# Fitting a Helical Minibinder to a Bacterial Transcriptional Regulator

The surface our binder covers is a mostly helical patch on a DNA-binding transcriptional regulator from the Terrabacteria group. Small side chains cluster at one end, arginines lend positive charge to the middle, and a tryptophan and a phenylalanine lead into a loop at the other end.

The target, possibly one domain of the full protein: MLKRRQPVATPRPKSGAPAQTWVTPATTDLFQTIAGLKSPDEAERFFRDLCTIPELHTLAHRWEVAKLLDQGVHYADIAQRTGASTATITRINSWRRFGTGGYRLLLDRRKARSR

The starting minibinder, 66 residues long, meets it with two helices: HISDQEYEENREALPAFRQRYQDYARAVAGLGGAPQKKLREMRELLQQMERDFAAYAREYEEQKRQ

Predicted complex (target, then binder):
Amino acid sequence: MLKRRQPVATPRPKSGAPAQTWVTPATTDLFQTIAGLKSPDEAERFFRDLCTIPELHTLAHRWEVAKLLDQGVHYADIAQRTGASTATITRINSWRRFGTGGYRLLLDRRKARSR
Amino acid sequence: HISDQEYEENREALPAFRQRYQDYARAVAGLGGAPQKKLREMRELLQQMERDFAAYAREYEEQKRQ
């Protein structure tokens, strides 16, 4: 194996504040790279090289569902328009409403532009 | 038709969200106002996720028997 599983990098036990075990130097570097993209063309080239086509479609599908949820479209209409199951729609809504704020940030930016 | 990948994504999401709900409940114990409103809204969504997944899992299992 290239690498053994590392223990969670928590400096000390604390109630309600564990280390973020999914974040690694590699994920941090990826986020910094994405933050440096300067145009839709650069983003398309990078994500096309990084992802398979099915992975791109999956990401785009989640974003479409998140947008429709934020517009107040009812679940049944979202399912009809996108093909998403109710379970998938609810999962995405959990992240939209109670996630890390990533969807919230960008959905709010969209609304500011469309005014 | 439910793919194995979509099923696993939804199966894993439920306990993950339940854990986030429980962590938030502990963090805001004894507070009122907006934190408690958020906690109630999280609980309502968790209940919806539980119902949705129960129905979804039955559909997935039936699909596998065909």
């Amino acid at each position: 194996m290239l690498k053994r599983r590392q223990p969670v990098a928590t400096p000390r036990p604390k109630s309600g504040a564990p280390a973020q075990t999914w974040v690694t130097p590699a994920t941090t570097d990826l986020f910094q790279t994405i933050a440096g993209l300067k145009s839709p063309d650069e983003a398309e080239r990078f994500f096309r090289d990084l992802c398979t086509i099915p992975e791109l479609h999956t990401l785009a599908h989640r974003w479409e569902v998140a947008k429709l949820l934020d517009q107040g479209v009812h679940y049944a209409d979202i399912a009809q328009r996108t093909g998403a199951s109710t379970a998938t729609i609810t999962r995405i809504n959990s992240w939209r409403r109670f996630g890390t704020g990533g969807y919230r940030l960008l959905l709010d930016r969209r609304k500011a532009r469309s005014r | 038709h439910i793919s194995d990948q979509e099923y696993e994504e939804n199966r894993e999401a439920l306990p993950a969200f339940r854990q986030r709900y429980q962590d938030y409940a502990r963090a805001v114990a004894g507070l009122g106002g907006a934190p408690q409103k958020k906690l109630r809204e999280m609980r309502e969504l968790l209940q919806q996720m539980e119902r949705d997944f129960a129905a979804y899992a039955r559909e997935y299992e039936e699909q596998k028997r065909q």

All structures here are modelled, so read every effect on binding as a prediction rather than a measurement. Each design makes its swaps in the baseline, the best binder so far. Residues belong to the binder unless marked as the target's.

## 1. K38M/Q48N

K38 rests against target F98, while Q48 only grazes target T90. What happens if we remove the lysine's charge and shorten the glutamine?

Predicted affinity falls, and we keep the starting baseline. M38 still meets target F98, but N48 has no lasting partner and D52 slips off target A87. These small changes do not single out a cause.

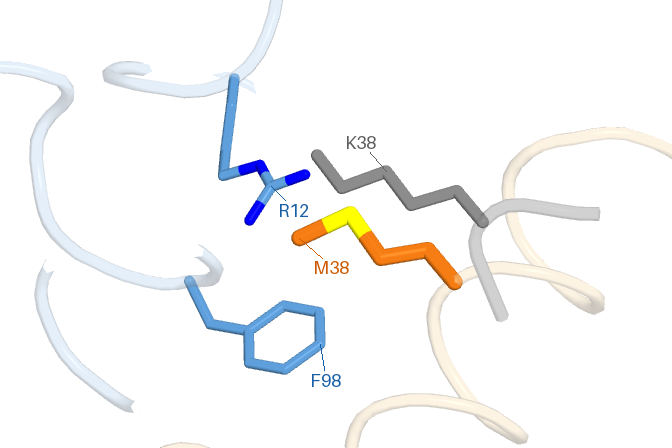
K38M beside target R12 and F98, with the old side chain gray, the new one orange and target residues blue. Each close-up shows one of several predicted models, with close polar atoms joined by dashes; the text counts only contacts that most of the models share.

## 2. E9Q/R20A

E9 forms salt bridges with target R62 and R91. R20 lies against target W95 and hydrogen-bonds to the backbone of target F98. How do neutral replacements compare?

They are expected to hurt, so the baseline stands. Q9 merely brushes the arginines, and A20 makes no stable contact. Either loss could plausibly account for the decline.

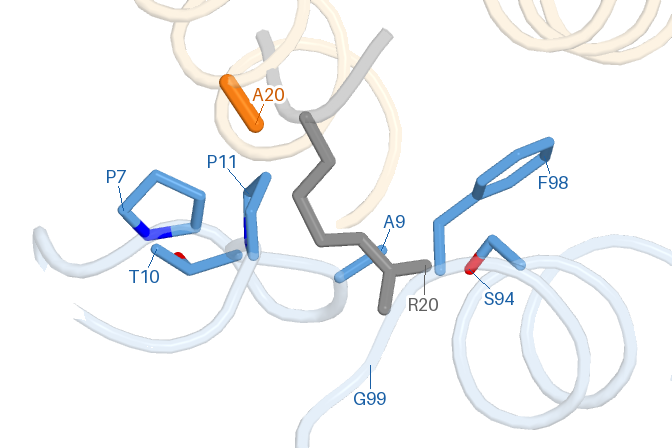
R20A with target S94, F98 and G99 among the surrounding residues.

## 3. N10W/R20H

N10 touches target A87 and hydrogen-bonds to target T88 and R91, while R20 reaches target W95 and F98. What if both become rings?

The modelled interface deteriorates sharply, and neither swap is kept. No reliable binding arrangement emerges, so we cannot read new contacts. Tryptophan may crowd a small polar site, and histidine may lack arginine's reach.

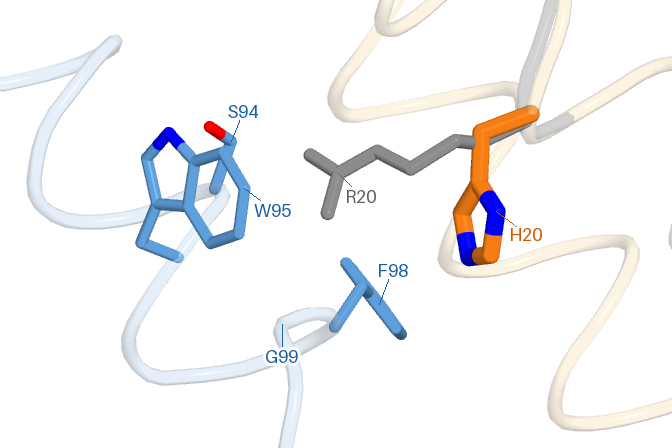
R20H overlaid on the earlier design's pose, near target S94, W95, F98 and G99.

## 4. M42F/L45Q

M42 sits against target F98, and L45 against target S94 and F98. What do you expect from making one aromatic and the other polar?

The pair is predicted to boost binding and enters the baseline. F42 meets target F98, while Q45 preserves leucine's contacts and adds hydrogen bonds to target S94 and R97. F17 gains target W95 and R20 gains target G99, although E41 loses its salt bridge to target R97 and D52 leaves target A87. Aromatic packing and added hydrogen bonds may both contribute.

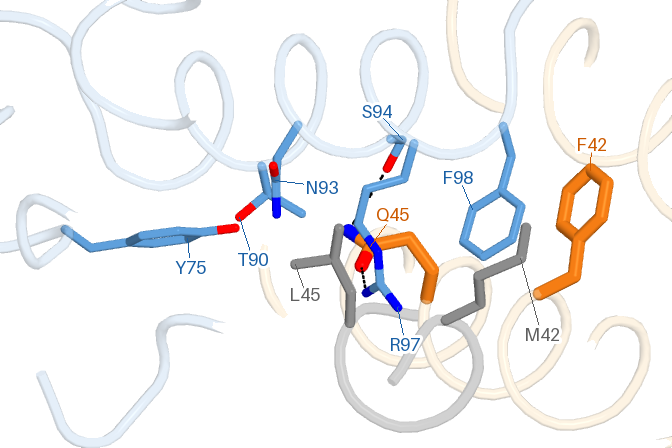
L45Q and M42F with target residues including S94, R97 and F98.

## 5. A13W/F17N/R20Y/Q45L

A13 touches target R91, and F17 spans target S94, W95 and F98. R20 hydrogen-bonds to the target backbone at F98 and G99, and Q45 to target S94 and R97. Where does rearranging these aromatic and polar groups take us?

Predicted affinity falls steeply, leaving the baseline unchanged. The binder cannot be placed with confidence, perhaps because it gives up a central ring and hydrogen bonds on both helices at once.

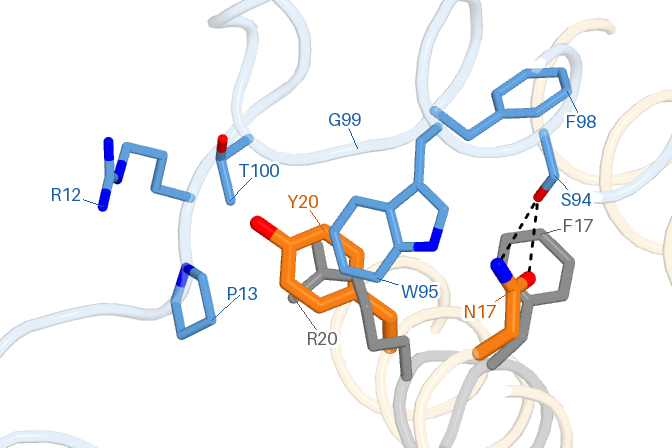
R20Y and F17N with target residues including S94, W95, F98 and G99.

## 6. F42M/M49F

F42 contacts target F98, and M49 lies along target T90 and R91. What if they trade side chains?

The exchange is expected to hurt badly, and we discard it. Without a dependable model of the complex, the cause is uncertain. Losing the ring at 42, adding bulk at 49, or the combination could be responsible.

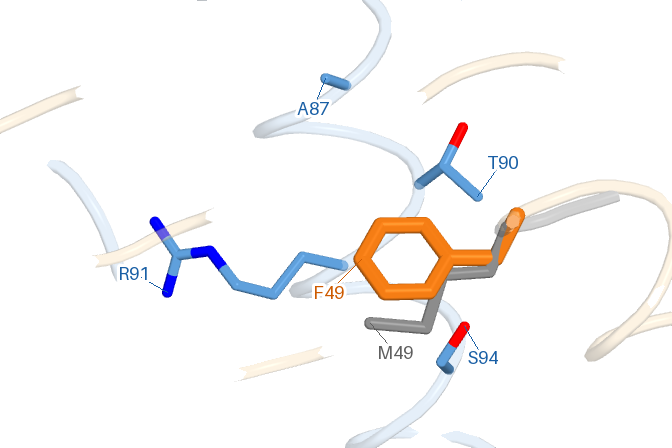
M49F overlaid on the earlier design's pose, near target A87, T90, R91 and S94.

## 7. E41F/F42M

E41 only skims target R97 and F98, whereas F42 rests on that phenylalanine. What follows from moving the binder's ring back one position?

This is predicted to diminish binding greatly, so the baseline holds. Both new residues touch target F98, but packing disappears between F17 and target W95, M49 and target R91, and D52 and target T90. A ring specifically at 42 may help seat the whole binder.

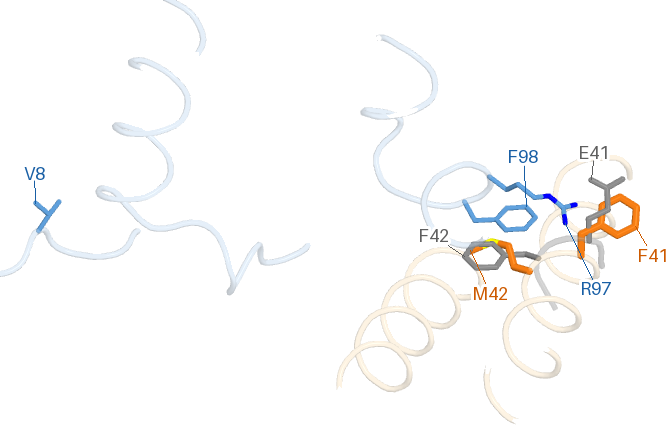
E41F and F42M beside target V8, R97 and F98.

## 8. R20K/Q45V/Q48I

R20 hydrogen-bonds to the target backbone at F98 and G99, Q45 does so with target S94 and R97, and Q48 grazes target T90. How will lysine and two branched hydrophobic residues fare?

The modelled interface deteriorates severely, and nothing carries forward. K20 still touches target W95 and G99, V45 touches target S94 and F98, and I48 remains marginal. The hydrogen bonds at 20 and 45 vanish, however, suggesting that packing alone is a poor substitute. D52 and Y56 also lose target T86 and S85, respectively.

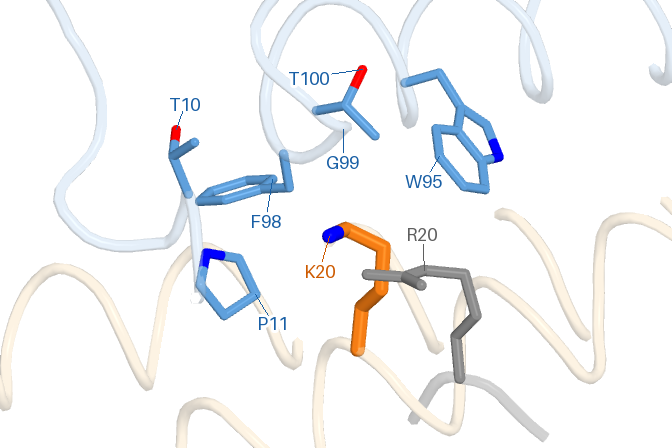
R20K with target residues including W95, F98, G99 and T100.

## 9. E9W/A13D/K38R/Q45M

E9 pairs with target R62 and R91, A13 touches target R91, K38 meets target F98, and Q45 hydrogen-bonds to target S94 and R97. What is the net effect of redistributing charge and bulk here?

Predicted affinity falls, and the baseline stays. D13 bonds to target R91 and W95, and R38 to the backbone of target R97. W9 lies against target R62, R91 and I92 without salt bridges, M45 packs broadly without hydrogen bonds, and N10 loses its bond to target R91. The polar losses seem to outweigh the gains.

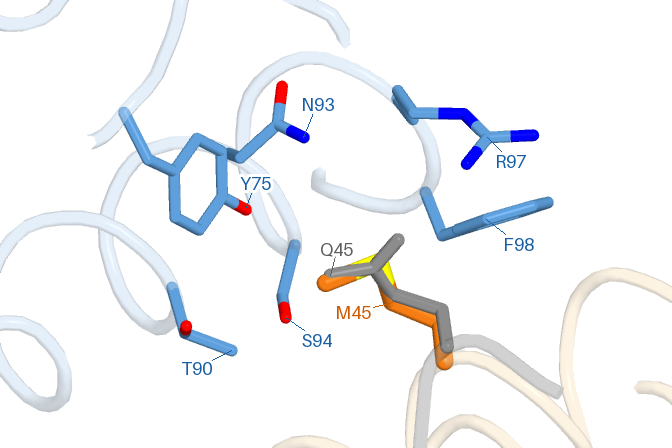
Q45M with target residues including T90, N93, S94, R97 and F98.

## 10. A13D/D23N/K38R

A13 and K38 touch target R91 and F98, respectively, and D23 has no regular partner on the target. What do these swaps do with E9 and Q45 left in place?

The modelled interface improves, giving us a new baseline. D13 forms a salt bridge with target R91 and a hydrogen bond with target W95. R38 keeps target F98 and hydrogen-bonds to the backbone of target R97, despite approaching the positive target R104. These bonds probably explain the gain, which casts suspicion on E9W or Q45M in design 9.

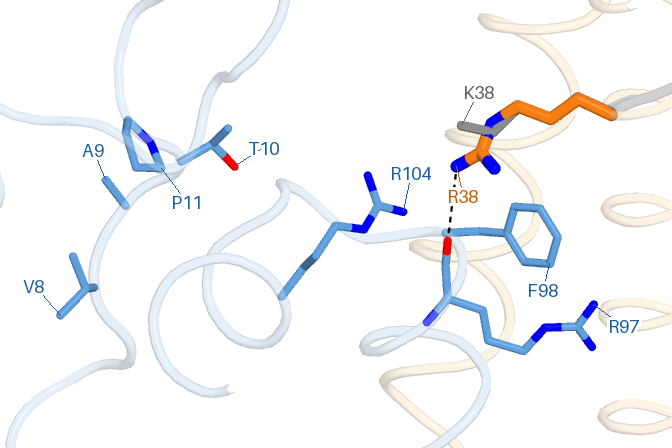
K38R with target residues including R97, F98 and R104.

## 11. A27Q/Q48K

A27 makes no sustained contact, while Q48 now rests on target T90. Does lengthening them matter?

Predicted affinity is essentially unchanged, so we retain the baseline. K48 reaches target Y75 as well as T90, and Q27 stays unengaged. An added contact evidently need not bring a gain.

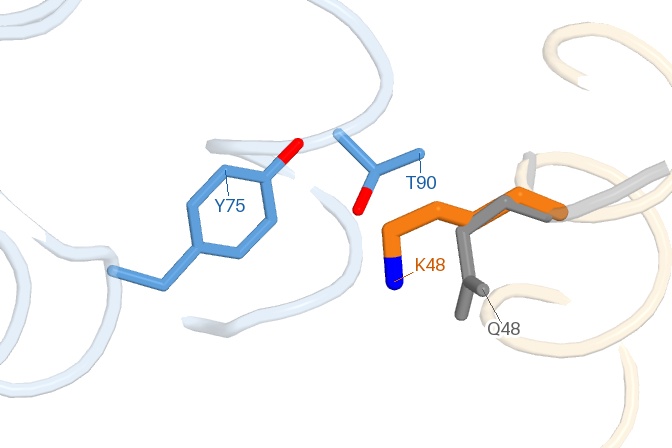
Q48K beside target Y75 and T90.

## 12. A27Q/Q48K/M49F/Y56F

Take the same pair again, and add swaps at M49, which touches target T90 and R91, and Y56, which touches target S85 and A87. What difference do the phenylalanines make?

Together the four swaps are expected to help, and all join the baseline. K48 again reaches target Y75, while F49 and F56 keep their predecessors' partners. Comparison with design 11 points to one or both phenylalanines, perhaps through a snugger hydrophobic fit, though the contacts do not show why. F49 is thus acceptable here, making F42M the likelier problem in design 6.

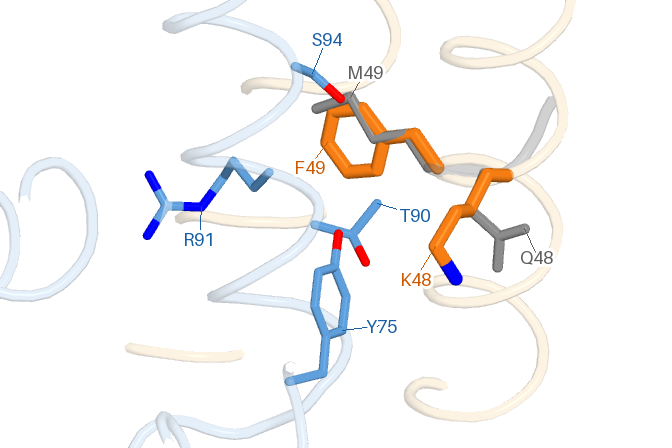
M49F and Q48K beside target Y75, T90, R91 and S94.

## 13. D13W/F42W

D13 bonds to target R91 and W95, and F42 leans on target F98. What would tryptophan bring to each site?

The swaps are predicted to diminish binding and are dropped. W13 lies across target R91, S94 and W95 but forfeits the salt bridge and hydrogen bond, a likely cost. W42 still meets target F98, and its own effect cannot be separated.

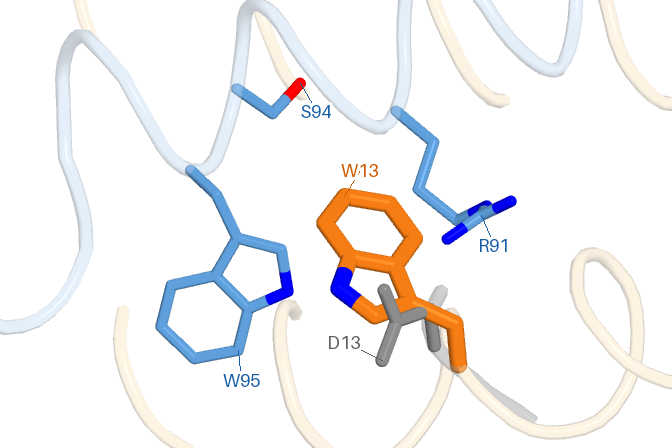
D13W beside target R91, S94 and W95.

## 14. Q5R/A25K/F42Q/K48Q

Q5 brushes target T58, A25 has no stable contact, F42 meets target F98, and K48 spans target Y75 and T90. How does the target receive this more polar set?

Predicted affinity falls a long way, and we stay with the baseline. R5 approaches target R62, inviting repulsion. Q42 touches target F98 without a ring, Q48 loses target Y75, and K25 finds no partner. Several penalties may be adding up.

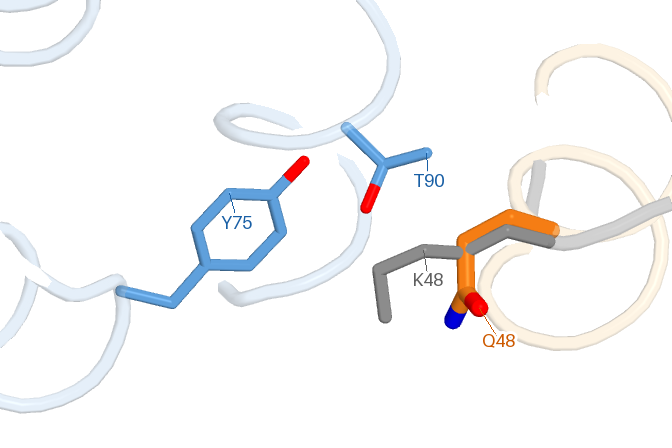
K48Q beside target Y75 and T90.

## 15. D13E/R20L/F42I

D13 engages target R91 and W95, R20 reaches target W95 and F98 through T100, and F42 contacts target F98. What about a longer acid and two aliphatic side chains?

This combination is expected to hurt greatly and is set aside. No trustworthy pose is available to explain it. Leucine cannot supply arginine's hydrogen bonds and isoleucine offers no ring, so both are reasonable suspects.

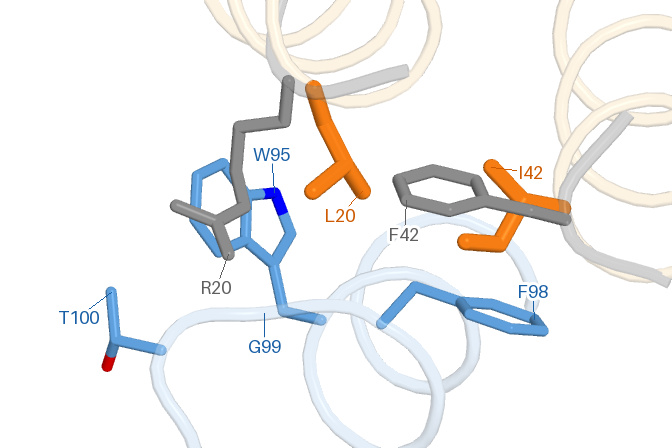
R20L and F42I overlaid on the earlier design's pose, near target W95, F98, G99 and T100.

## 16. Q5R/P15R/L31A/A54E

Q5 lightly touches target T58. P15 in the first helix, L31 in the loop and A54 in the second helix make no persistent target contact. What comes of changing the periphery?

The modelled interface deteriorates, and the baseline remains. R5 grazes target E55 and the others stay unengaged, yet N10 loses target A87 and D13 loses its hydrogen bond to target W95. An indirect shift in the binder's shape or seating may be responsible.

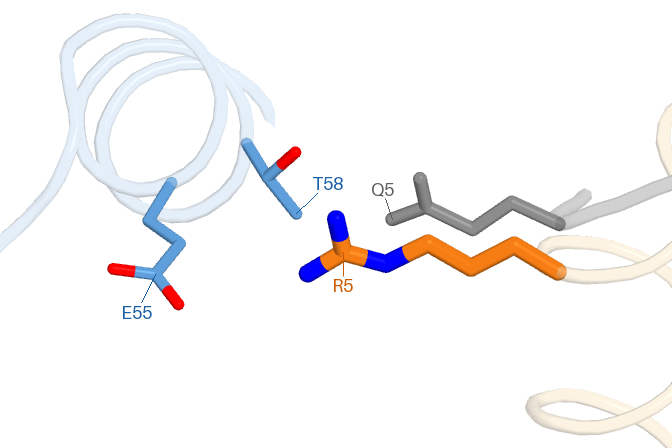
Q5R beside target E55 and T58.

## What this target wants

Design 12 is the best overall, with a confidently modelled interface and predicted binding far better than at the start. It carries A13D/D23N/A27Q/K38R/M42F/L45Q/Q48K/M49F/Y56F.

Its sequence: HISDQEYEENREDLPAFRQRYQNYARQVAGLGGAPQKRLREFREQLQKFERDFAAFAREYEEQKRQ

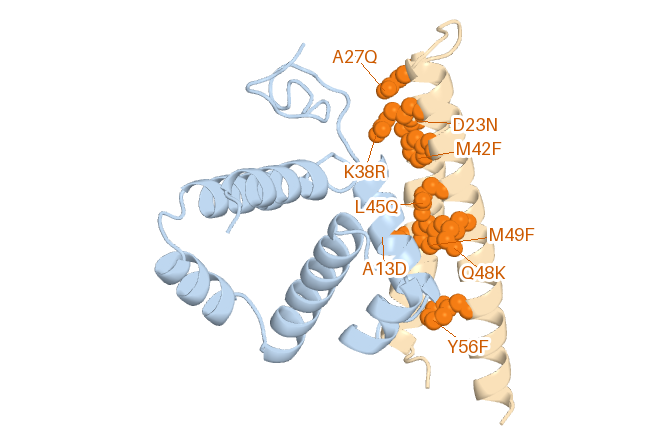
The final complex, with the target pale blue, the binder pale orange and side chains that differ from the start as orange spheres.

On the binder's first helix, the predictions favor acids at 9 and 13 facing target R91, with E9 also reaching target R62. E6 and N10 supply hydrogen bonds around target T88, and F17 covers target S94 and F98. Arginine at 20 offers both length and hydrogen-bond donors for the target backbone at F98 and G99.

On the second helix, they favor phenylalanine at 42 against target F98, flanked by R38 and Q45, which combine packing with hydrogen bonds to target R97. Farther along, F49 and F56 provide hydrophobic cover near target T90 and A87, while D52 hydrogen-bonds to target T90.

Because the swaps came in groups, these individual preferences are inferences. Still, every design that replaced E9, R20, F42 or Q45 lost predicted affinity. The predictions argue against removing those side chains, against trading polar bonds at 9, 10 or 13 for tryptophan's bulk, and, more tentatively, against placing positive charge beside target R62.